# Substitutions in a minibinder against an Acinetobacter SEL1-like repeat protein

The starting design is a helical minibinder of 91 residues that lays its second and third helices against a SEL1-like repeat protein from an unclassified Acinetobacter. The target sequence may be one domain of that protein.

Target: MNKKTILALCLSAVFLMACSSKEQREFKSALKIAQSGDATAQMKVGDLYLSGTGTEQNIEQSVHWYKAAADQGTTVAFAWLMTQAYQGNSHADQVIRKMQQDGNIFLAHWVLDLAKKNS

Starting design: GRLEREFRRLARRILRRIRRASRRARRRVRRGRSRKEALTALIREIAEAGFDLNSDKKKLKAKYGRSPTGKTTEEVEEAVARAAEDAIDAL

The two are predicted to dock like this:
């Protein structure tokens, strides 16, 4: 490889590191706010884990943070979990099933029926 | 009692939401959306309605110091579940 090619590869690596660093800072900032209990930030962190933005993709962590928001009464987060379970996300399905076991039979009925009818 | 009447009133609003969601889903299919796309949106809307009913029940518990009776709770939840199933079956 000539010197111009080596330089281009180095500059590309620095650019990729800088973009990753910015995303990592944004992820860490959102995570700090989510850890303080902010439901909107919890859903944001869930989205970042789902897409692998600023962090390695982690579907289980995505569901974990959406569950935290749903546990605070966030309707949108619960609806997201239900949609994910319907679409085949096994982590979301397990969370919905556990919420069923904890005492809301009509929620459990809905999830199970929808999953069975569309499997 | 007054708690139960208020819970039934809130439940009727939830039922109307589910029926509107059903009509939207059927319209989506008539307009060329796949059944899977329409059902995904319907599931989301039903989930939101059901979660809001559960939240409303908790707010009533805080307001009145007790939950609605088991009979009233069962009646409301069965009615909402039936509406959700009818909405999905119609699609």
């Amino acid at each position: 490889m000539n010197k111009k090619t080596i330089l281009a590869l180095c500059l590309s690596a620095v650019f990729l590191m800088a973009c990753s660093s910015k995303e990592q800072r944004e992820f860490k900032s959102a995570l700090k706010i989510a850890q303080s209990g902010d439901a909107t930030a919890q859903m944001k962190v869930g989205d970042l884990y789902l897409s692998g933005t600023g962090t390695e993709q982690n579907i289980e962590q995505s569901v974990h943070w959406y569950k935290a928001a749903a546990d605070q009464g966030t309707t949108v987060a619960f609806a997201w979990l239900m949609t994910q379970a319907y679409q085949g996300n096994s982590h979301a399905d397990q969370v919905i099933r556990k919420m069923q076991q904890d005492g809301n039979i009509f929620l459990a009925h809905w999830v199970l029926d929808l999953a069975k009818k569309n499997s | 009692g007054r708690l139960e009447r208020e819970f039934r009133r809130l439940a009727r609003r939830i039922l109307r939401r589910i029926r509107r969601a059903s009509r939207r889903a059927r319209r989506r299919v008539r307009r060329g959306r796949s059944r899977k796309e329409a059902l995904t949106a319907l599931i989301r809307e039903i989930a939101e309605a059901g979660f809001d009913l559960n939240s409303d029940k908790k707010k009533l518990k805080a307001k009145y110091g007790r939950s609605p009776t088991g009979k009233t709770t069962e009646e409301v939840e069965e009615a909402v579940a039936r509406a959700a199933e009818d909405a999905i079956d119609a699609l």

Binder helix 2 runs from Leu39 and Ile43, beside target Tyr86, through Ala47, against target Phe78, Ala79 and Met82, to Glu48, Phe51 and Asp52 around target Thr75. Helix 3 lies along target Phe106, Trp110 and Leu114. All structures and effects here are computed, and none has been confirmed by experiment.

## Candidate 1: p.Ile14Thr + p.Ala81Lys

Once p.Ile14Thr + p.Ala81Lys is in the sequence, predicted affinity is higher. Position 14, in helix 1, has no stable target contact as either residue. In helix 3, Ala81 only grazes target Phe106 and Trp110, whereas lysine rests on Trp110. A long side chain against an indole ring is a plausible benefit, though neither substitution is isolated. Both enter the running best.

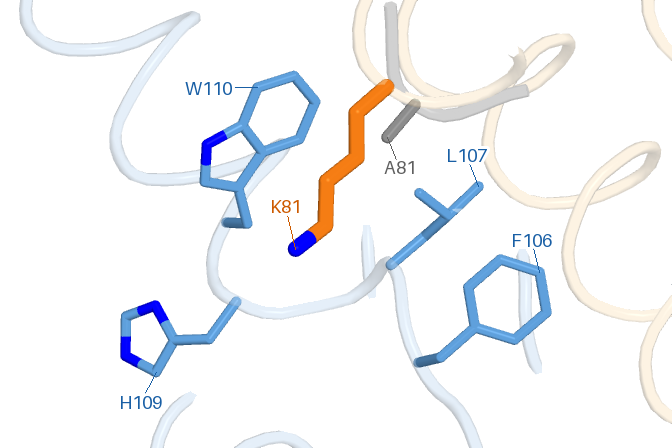
Close-up of p.Ala81Lys with target Phe106, Leu107, His109 and Trp110, showing the old side chain in gray, the new in orange and the target in blue. In every panel, a dashed line is a polar contact in that particular model; some don't hold up in repeat predictions, and the text doesn't count them.

## Candidate 2: p.Glu77Gln + p.Ile88Ala

The model suggests that p.Glu77Gln + p.Ile88Ala leaves affinity far lower than before. In helix 3 of the running best, Glu77 meets target Phe106, and Ile88 meets target Leu114 and Asn118. The candidate cannot be placed reliably on the target. Lost hydrophobic bulk at 88 may be responsible, but so may the lost charge at 77. Neither is kept.

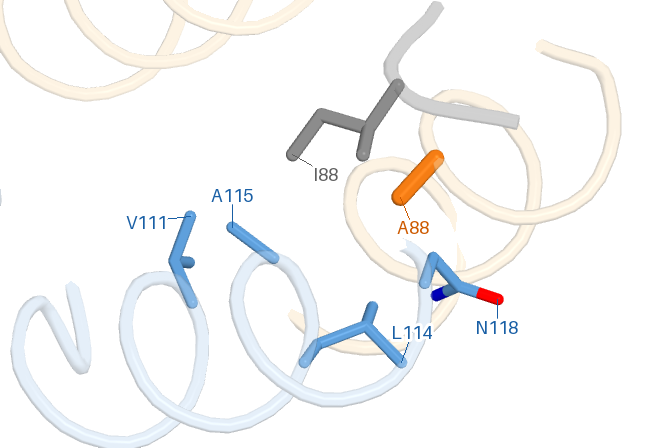
Close-up of p.Ile88Ala with target Val111, Leu114, Ala115 and Asn118.

## Candidate 3: p.Ala47Glu

With p.Ala47Glu, predicted target binding is greatly diminished. The methyl group of Ala47 sits against target Phe78 and Met82, and with glutamate no dependable complex emerges. This greasy spot probably has too little room for a longer side chain and poorly accommodates a charge. Alanine stays.

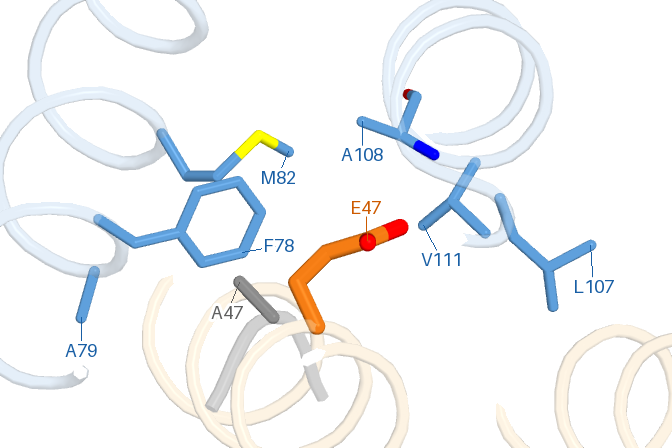
Close-up of p.Ala47Glu with target Phe78, Ala79, Met82 and Val111.

## Candidate 4: p.Glu48Asp

The substitution p.Glu48Asp is likely a major setback. Glu48 lies across target Thr75 and Ala79, while the aspartate version has no trustworthy placement. Aspartate holds its charge closer to the backbone and favors helices less, either of which could disturb this stretch of helix 2. It is dropped.

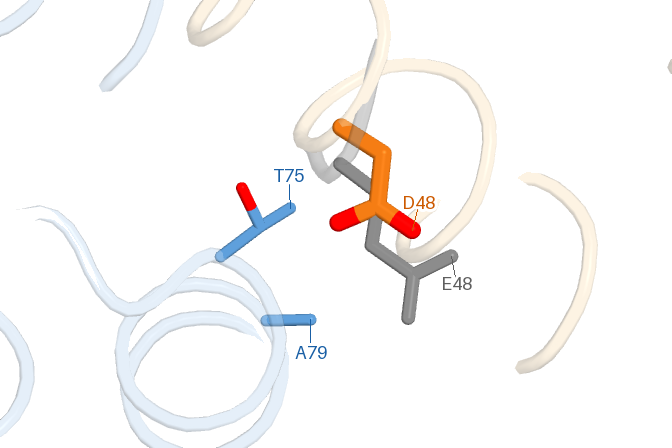
Close-up of p.Glu48Asp with target Thr75 and Ala79.

## Candidate 5: p.Ala47Leu + p.Gly50Glu

Carrying p.Ala47Leu + p.Gly50Glu, the binder is expected to attach much less firmly. Beforehand, Ala47 meets target Phe78 and Met82, and Gly50 just brushes target Phe106 and Leu107. Afterward the binding arrangement is uncertain. Leucine may crowd position 47, and glutamate brings charge to a hydrophobic patch, but the effects cannot be separated. Both are discarded.

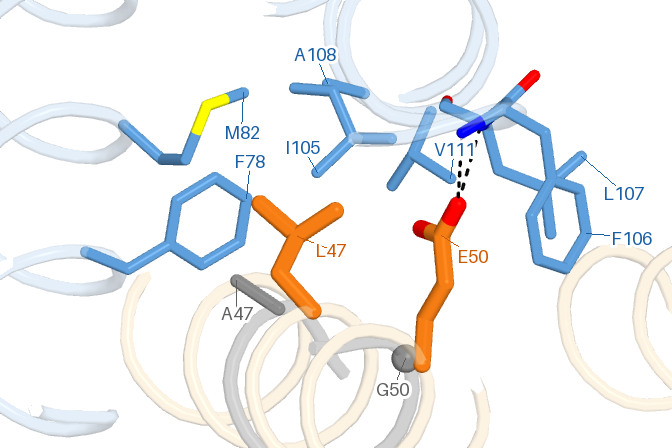
Close-up of p.Ala47Leu + p.Gly50Glu with target Phe78, Met82, Phe106 and Leu107.

## Candidate 6: p.Lys81Arg

With p.Lys81Arg, predicted binding is essentially unaffected. Arginine leans on target Trp110 as lysine does, suggesting that either long, basic side chain can cover the ring. The running best keeps lysine.

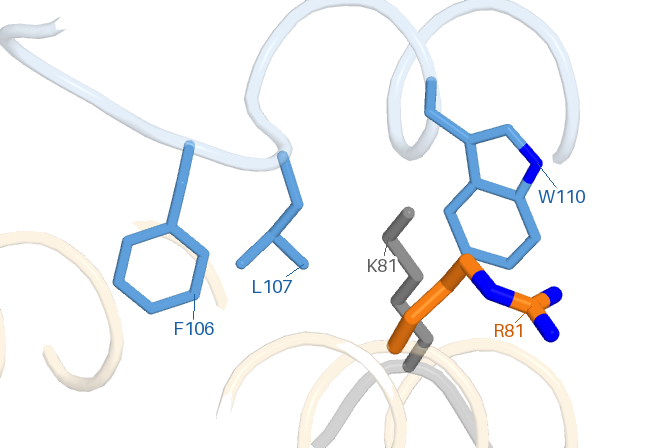
Close-up of p.Lys81Arg with target Phe106, Leu107 and Trp110.

## Candidate 7: p.Arg2Glu

Once p.Arg2Glu is in place, computed affinity is higher. Neither residue at this helix 1 position engages the target, so contacts do not explain the gain. An acidic residue near a helix's amino terminus can stabilize it, which is one possible reason. Glu2 is carried forward.

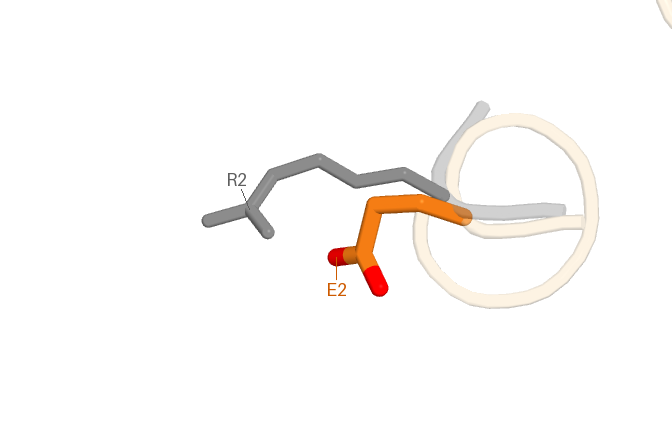
Close-up of p.Arg2Glu, with no target residue near enough to be drawn.

## Candidate 8: p.Glu48Asp

The model suggests that p.Glu48Asp, now alongside Glu2, again leaves affinity far lower. Glutamate still meets target Thr75 and Ala79, and aspartate again yields no reliable complex. The distant change in helix 1 offers no rescue, and Glu48 stays.

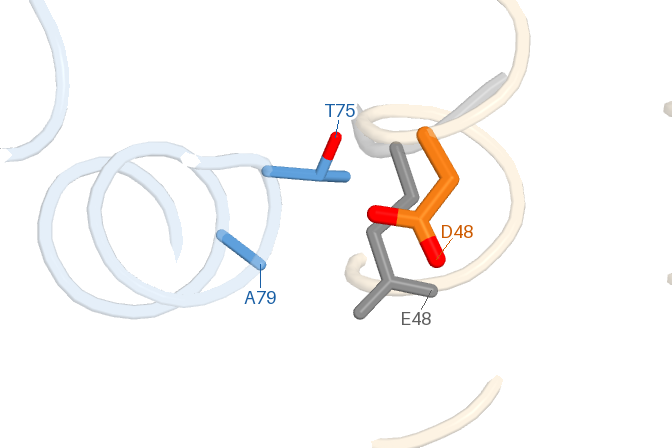
Close-up of p.Glu48Asp with target Thr75 and Ala79.

## Candidate 9: p.Asp89Thr

With p.Asp89Thr, modelled target binding is enhanced. Near the end of helix 3, Asp89 skims target Leu114 and Asn118, and threonine skims only Asn118. Removing a charge from the interface rim may help, but the contacts themselves explain little. Thr89 joins the running best.

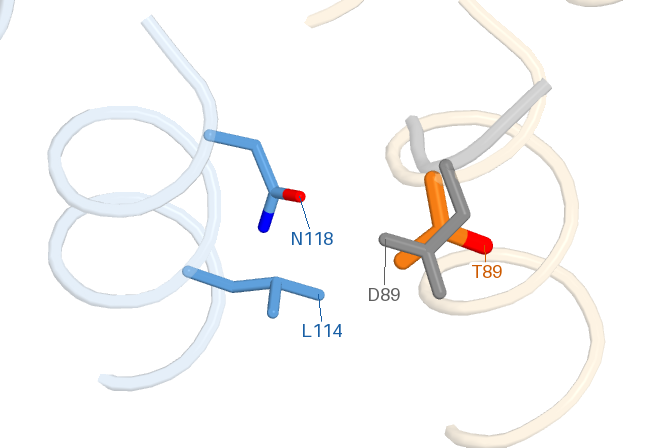
Close-up of p.Asp89Thr with target Leu114 and Asn118.

## Candidate 10: p.Phe51Leu

The substitution p.Phe51Leu is likely a severe setback. The Phe51 ring nestles among target Gly73, Thr74, Thr75, Phe78 and Ile105, whereas leucine leaves the binder without a credible placement. Hydrophobicity alone seems insufficient here, and the broad, flat ring probably matters. Phenylalanine stays.

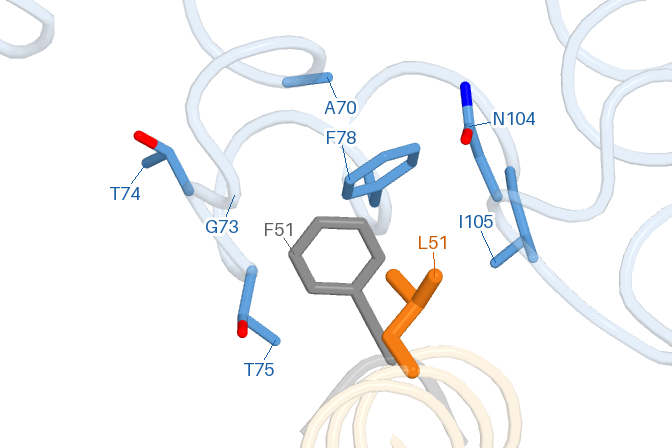
Close-up of p.Phe51Leu with target Gly73, Thr74, Thr75, Phe78 and Ile105.

## Candidate 11: p.Ala84Ile

Carrying p.Ala84Ile, the binder is predicted to attach more firmly. Ala84 hardly reaches target Trp110, but isoleucine fits against Phe106, Trp110 and Val111, apparently filling a hydrophobic gap under helix 3. Elsewhere, binder Asn54 gains target Asn104 and binder Ile88 gains target Ala115, while binder Val80 loses target Leu107. Ile84 is adopted.

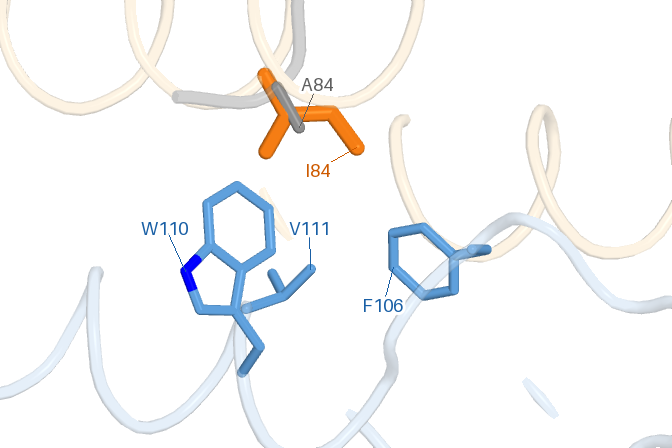
Close-up of p.Ala84Ile with target Phe106, Trp110 and Val111.

## Candidate 12: p.Phe51Ser + p.Ile84Phe

With p.Phe51Ser + p.Ile84Phe, predicted binding suffers badly. Ser51 hydrogen-bonds to target Thr75 and still meets Phe78, but loses Gly73. Phe84 keeps target Trp110 and Val111 while trading Phe106 for Leu107. Given the leucine result at 51, losing that ring is the likelier cause, although Phe84 may contribute. Neither is retained.

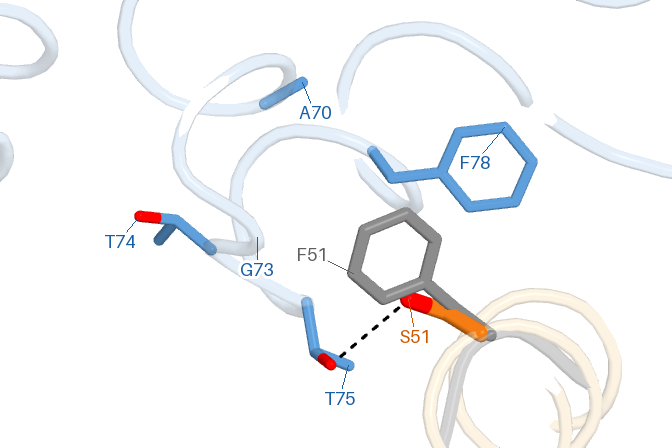
Close-up of p.Phe51Ser with target Gly73, Thr74, Thr75 and Phe78.

## Candidate 13: p.Val76Ile

Once p.Val76Ile is in the sequence, expected affinity is about the same. Val76, in helix 3, has only a glancing contact with target Ile105, and isoleucine has no lasting one. The position appears too peripheral for an extra carbon to matter. Valine remains.

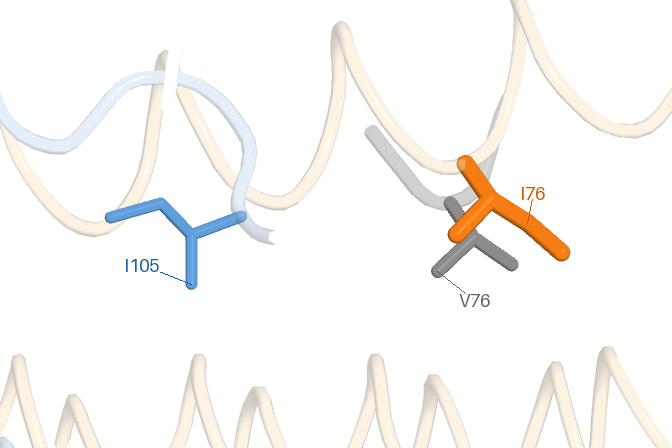
Close-up of p.Val76Ile with target Ile105.

## Candidate 14: p.Ile84Gln

The model suggests that p.Ile84Gln leaves affinity lower than before. Glutamine still reaches target Trp110 and Val111 but gives up Phe106, and binder Ile88 loses target Asn118. A polar amide probably suits this hydrophobic patch less well than branched hydrocarbon. Ile84 stays.

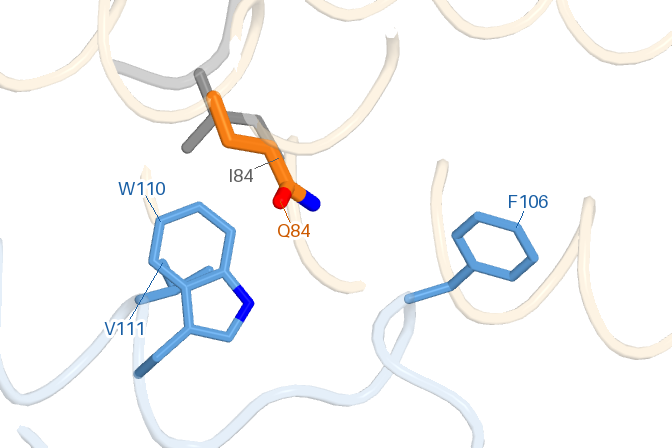
Close-up of p.Ile84Gln with target Phe106, Trp110 and Val111.

## Candidate 15: p.Arg44Met + p.Leu53Phe

With p.Arg44Met + p.Leu53Phe, computed target binding is diminished. In helix 2, methionine preserves the contact that Arg44 makes with target Thr83, but Phe53 loses the one that Leu53 makes with target Ile105. Target Ala115 also passes from binder Ile88 to Leu39. The contacts point toward position 53 without isolating it. Both substitutions are dropped.

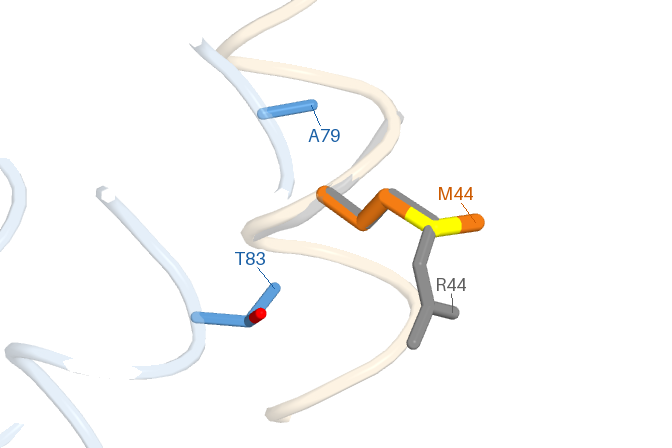
Close-up of p.Arg44Met with target Ala79 and Thr83.

## Candidate 16: p.Arg44Glu + p.Glu48Ala

The pair p.Arg44Glu + p.Glu48Ala is likely a wash. Glu44 still meets target Thr83 despite the reversed charge, and Ala48 retains only faint contact with target Thr75 and Ala79. Unless the changes offset each other, neither original side chain is essential. The trouble with Asp48 therefore seems to lie in aspartate itself more than in lost reach. The running best is unchanged.

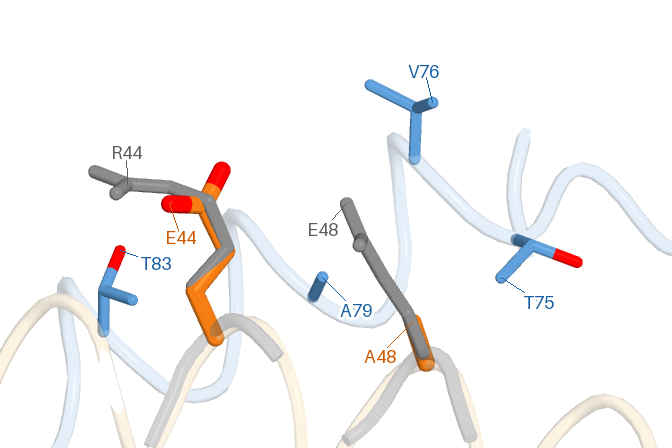
Close-up of p.Arg44Glu + p.Glu48Ala with target Thr75, Val76, Ala79 and Thr83.

## Candidate 17: p.Arg33Val + p.Gly50Leu

Carrying p.Arg33Val + p.Gly50Leu, the binder is expected to attach more firmly. Loop position 33 has no persistent target contact either way. Gly50 scarcely meets target Phe106, whereas leucine settles against Phe106 and Leu107, and binder Asn54 shifts its packing from target Asn104 to Ile105. Leucine plausibly fills a hydrophobic space and steadies helix 2, though Val33 may share the credit. Both are carried forward.

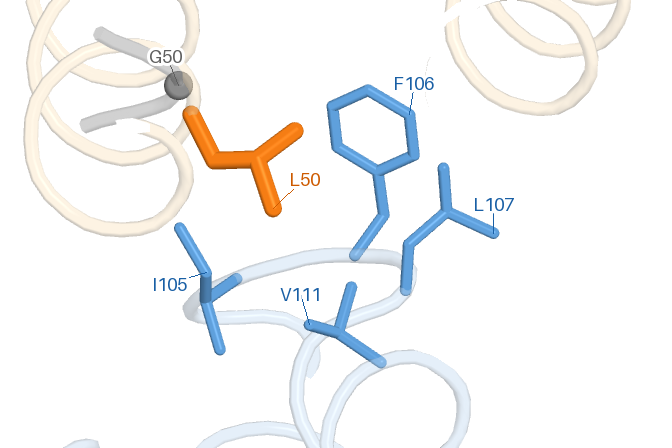
Close-up of p.Gly50Leu with target Ile105, Phe106, Leu107 and Val111.

## Candidate 18: p.Asn54Arg

With p.Asn54Arg, modelled binding is largely unaffected. At this helix 2 position, both residues hydrogen-bond to the backbone of target Asn104 and lie against Ile105, so arginine seems to do the same job. A new contact between binder Arg35 and target Ser119 brings no evident gain. Asn54 stays.

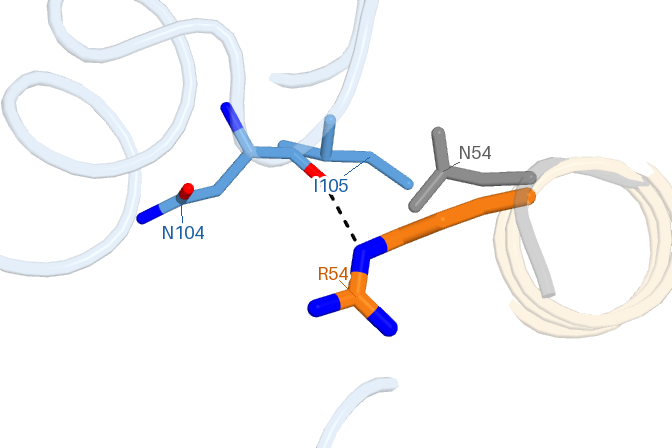
Close-up of p.Asn54Arg with target Asn104 and Ile105.

## Candidate 19: p.Arg35Lys + p.Ile43Phe

Once p.Arg35Lys + p.Ile43Phe is in the sequence, predicted affinity is lower. Lys35, in helix 2, loses arginine's hydrogen bond to the backbone of target Asn118. Phe43 keeps isoleucine's contacts with target Met82, Tyr86 and Ala115 and adds Val111 and Leu112. However, among other shifts, binder Leu39 loses target Tyr86, and binder Thr40 and Arg44 lose target Thr83. The ring may displace the helix, the missing hydrogen bond may matter, or both. Neither is kept.

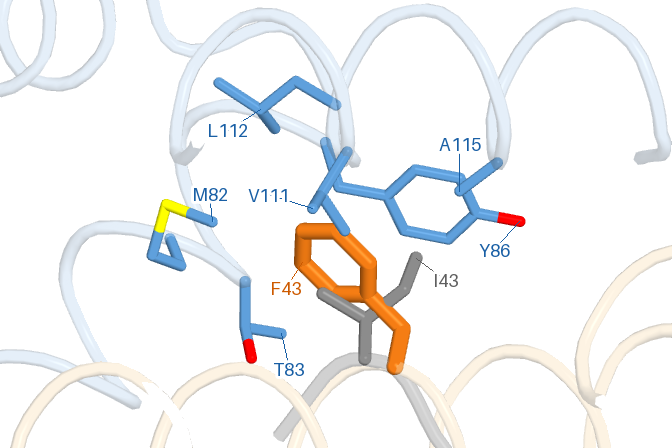
Close-up of p.Ile43Phe with target Met82, Thr83, Tyr86, Val111, Leu112 and Ala115.

## The final design

The best overall is candidate 17, which carries p.Arg2Glu + p.Ile14Thr + p.Arg33Val + p.Gly50Leu + p.Ala81Lys + p.Ala84Ile + p.Asp89Thr. It is predicted to bind far better than the starting design, and its interface is modelled with confidence.

Final design: GELEREFRRLARRTLRRIRRASRRARRRVRRGVSRKEALTALIREIAEALFDLNSDKKKLKAKYGRSPTGKTTEEVEEAVKRAIEDAITAL

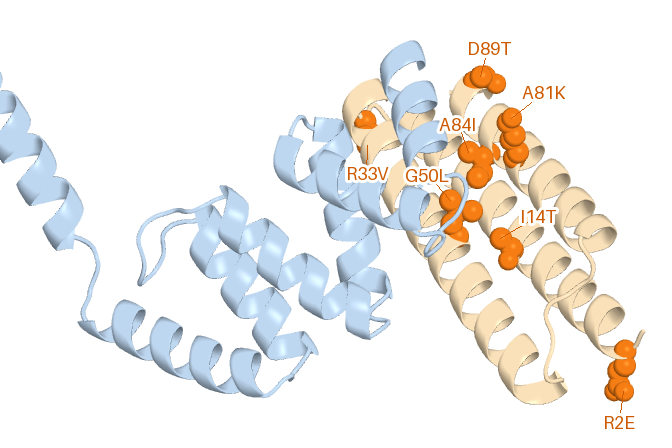
The whole final complex, with the target in pale blue, the binder in pale orange and side chains that differ from the start as orange spheres.

## What this target wants from a binder

On binder helix 2, the predictions favor a small Ala47 against target Phe78, Ala79 and Met82, and an aromatic Phe51 between target Phe78 and the Gly73 to Thr75 stretch. Ile43 and Leu53 are best retained, although their replacements appear only in pairs. Binder Arg35, Asp52 and Asn54 supply hydrogen bonds to target Asn118, Thr75 and Asn104, respectively, and arginine also serves at 54.

The hydrophobic patch of target Phe106, Leu107, Trp110 and Val111 appears to reward fuller coverage. The clearest case is isoleucine at binder position 84. Leucine at 50 and lysine at 81 fit the same pattern but each arrives with a second substitution, and arginine matches lysine at 81. Ile88 extends the hydrophobic contact to target Leu114 and Ala115. Glu2 and Thr89 are also favored, for reasons the contacts leave open.

The predictions disfavor glutamate at 47, aspartate at 48, leucine at 51 and glutamine at 84. Paired substitutions also argue, less directly, against leucine at 47, glutamate at 50, serine at 51, alanine at 88 and phenylalanine at 43 or 53.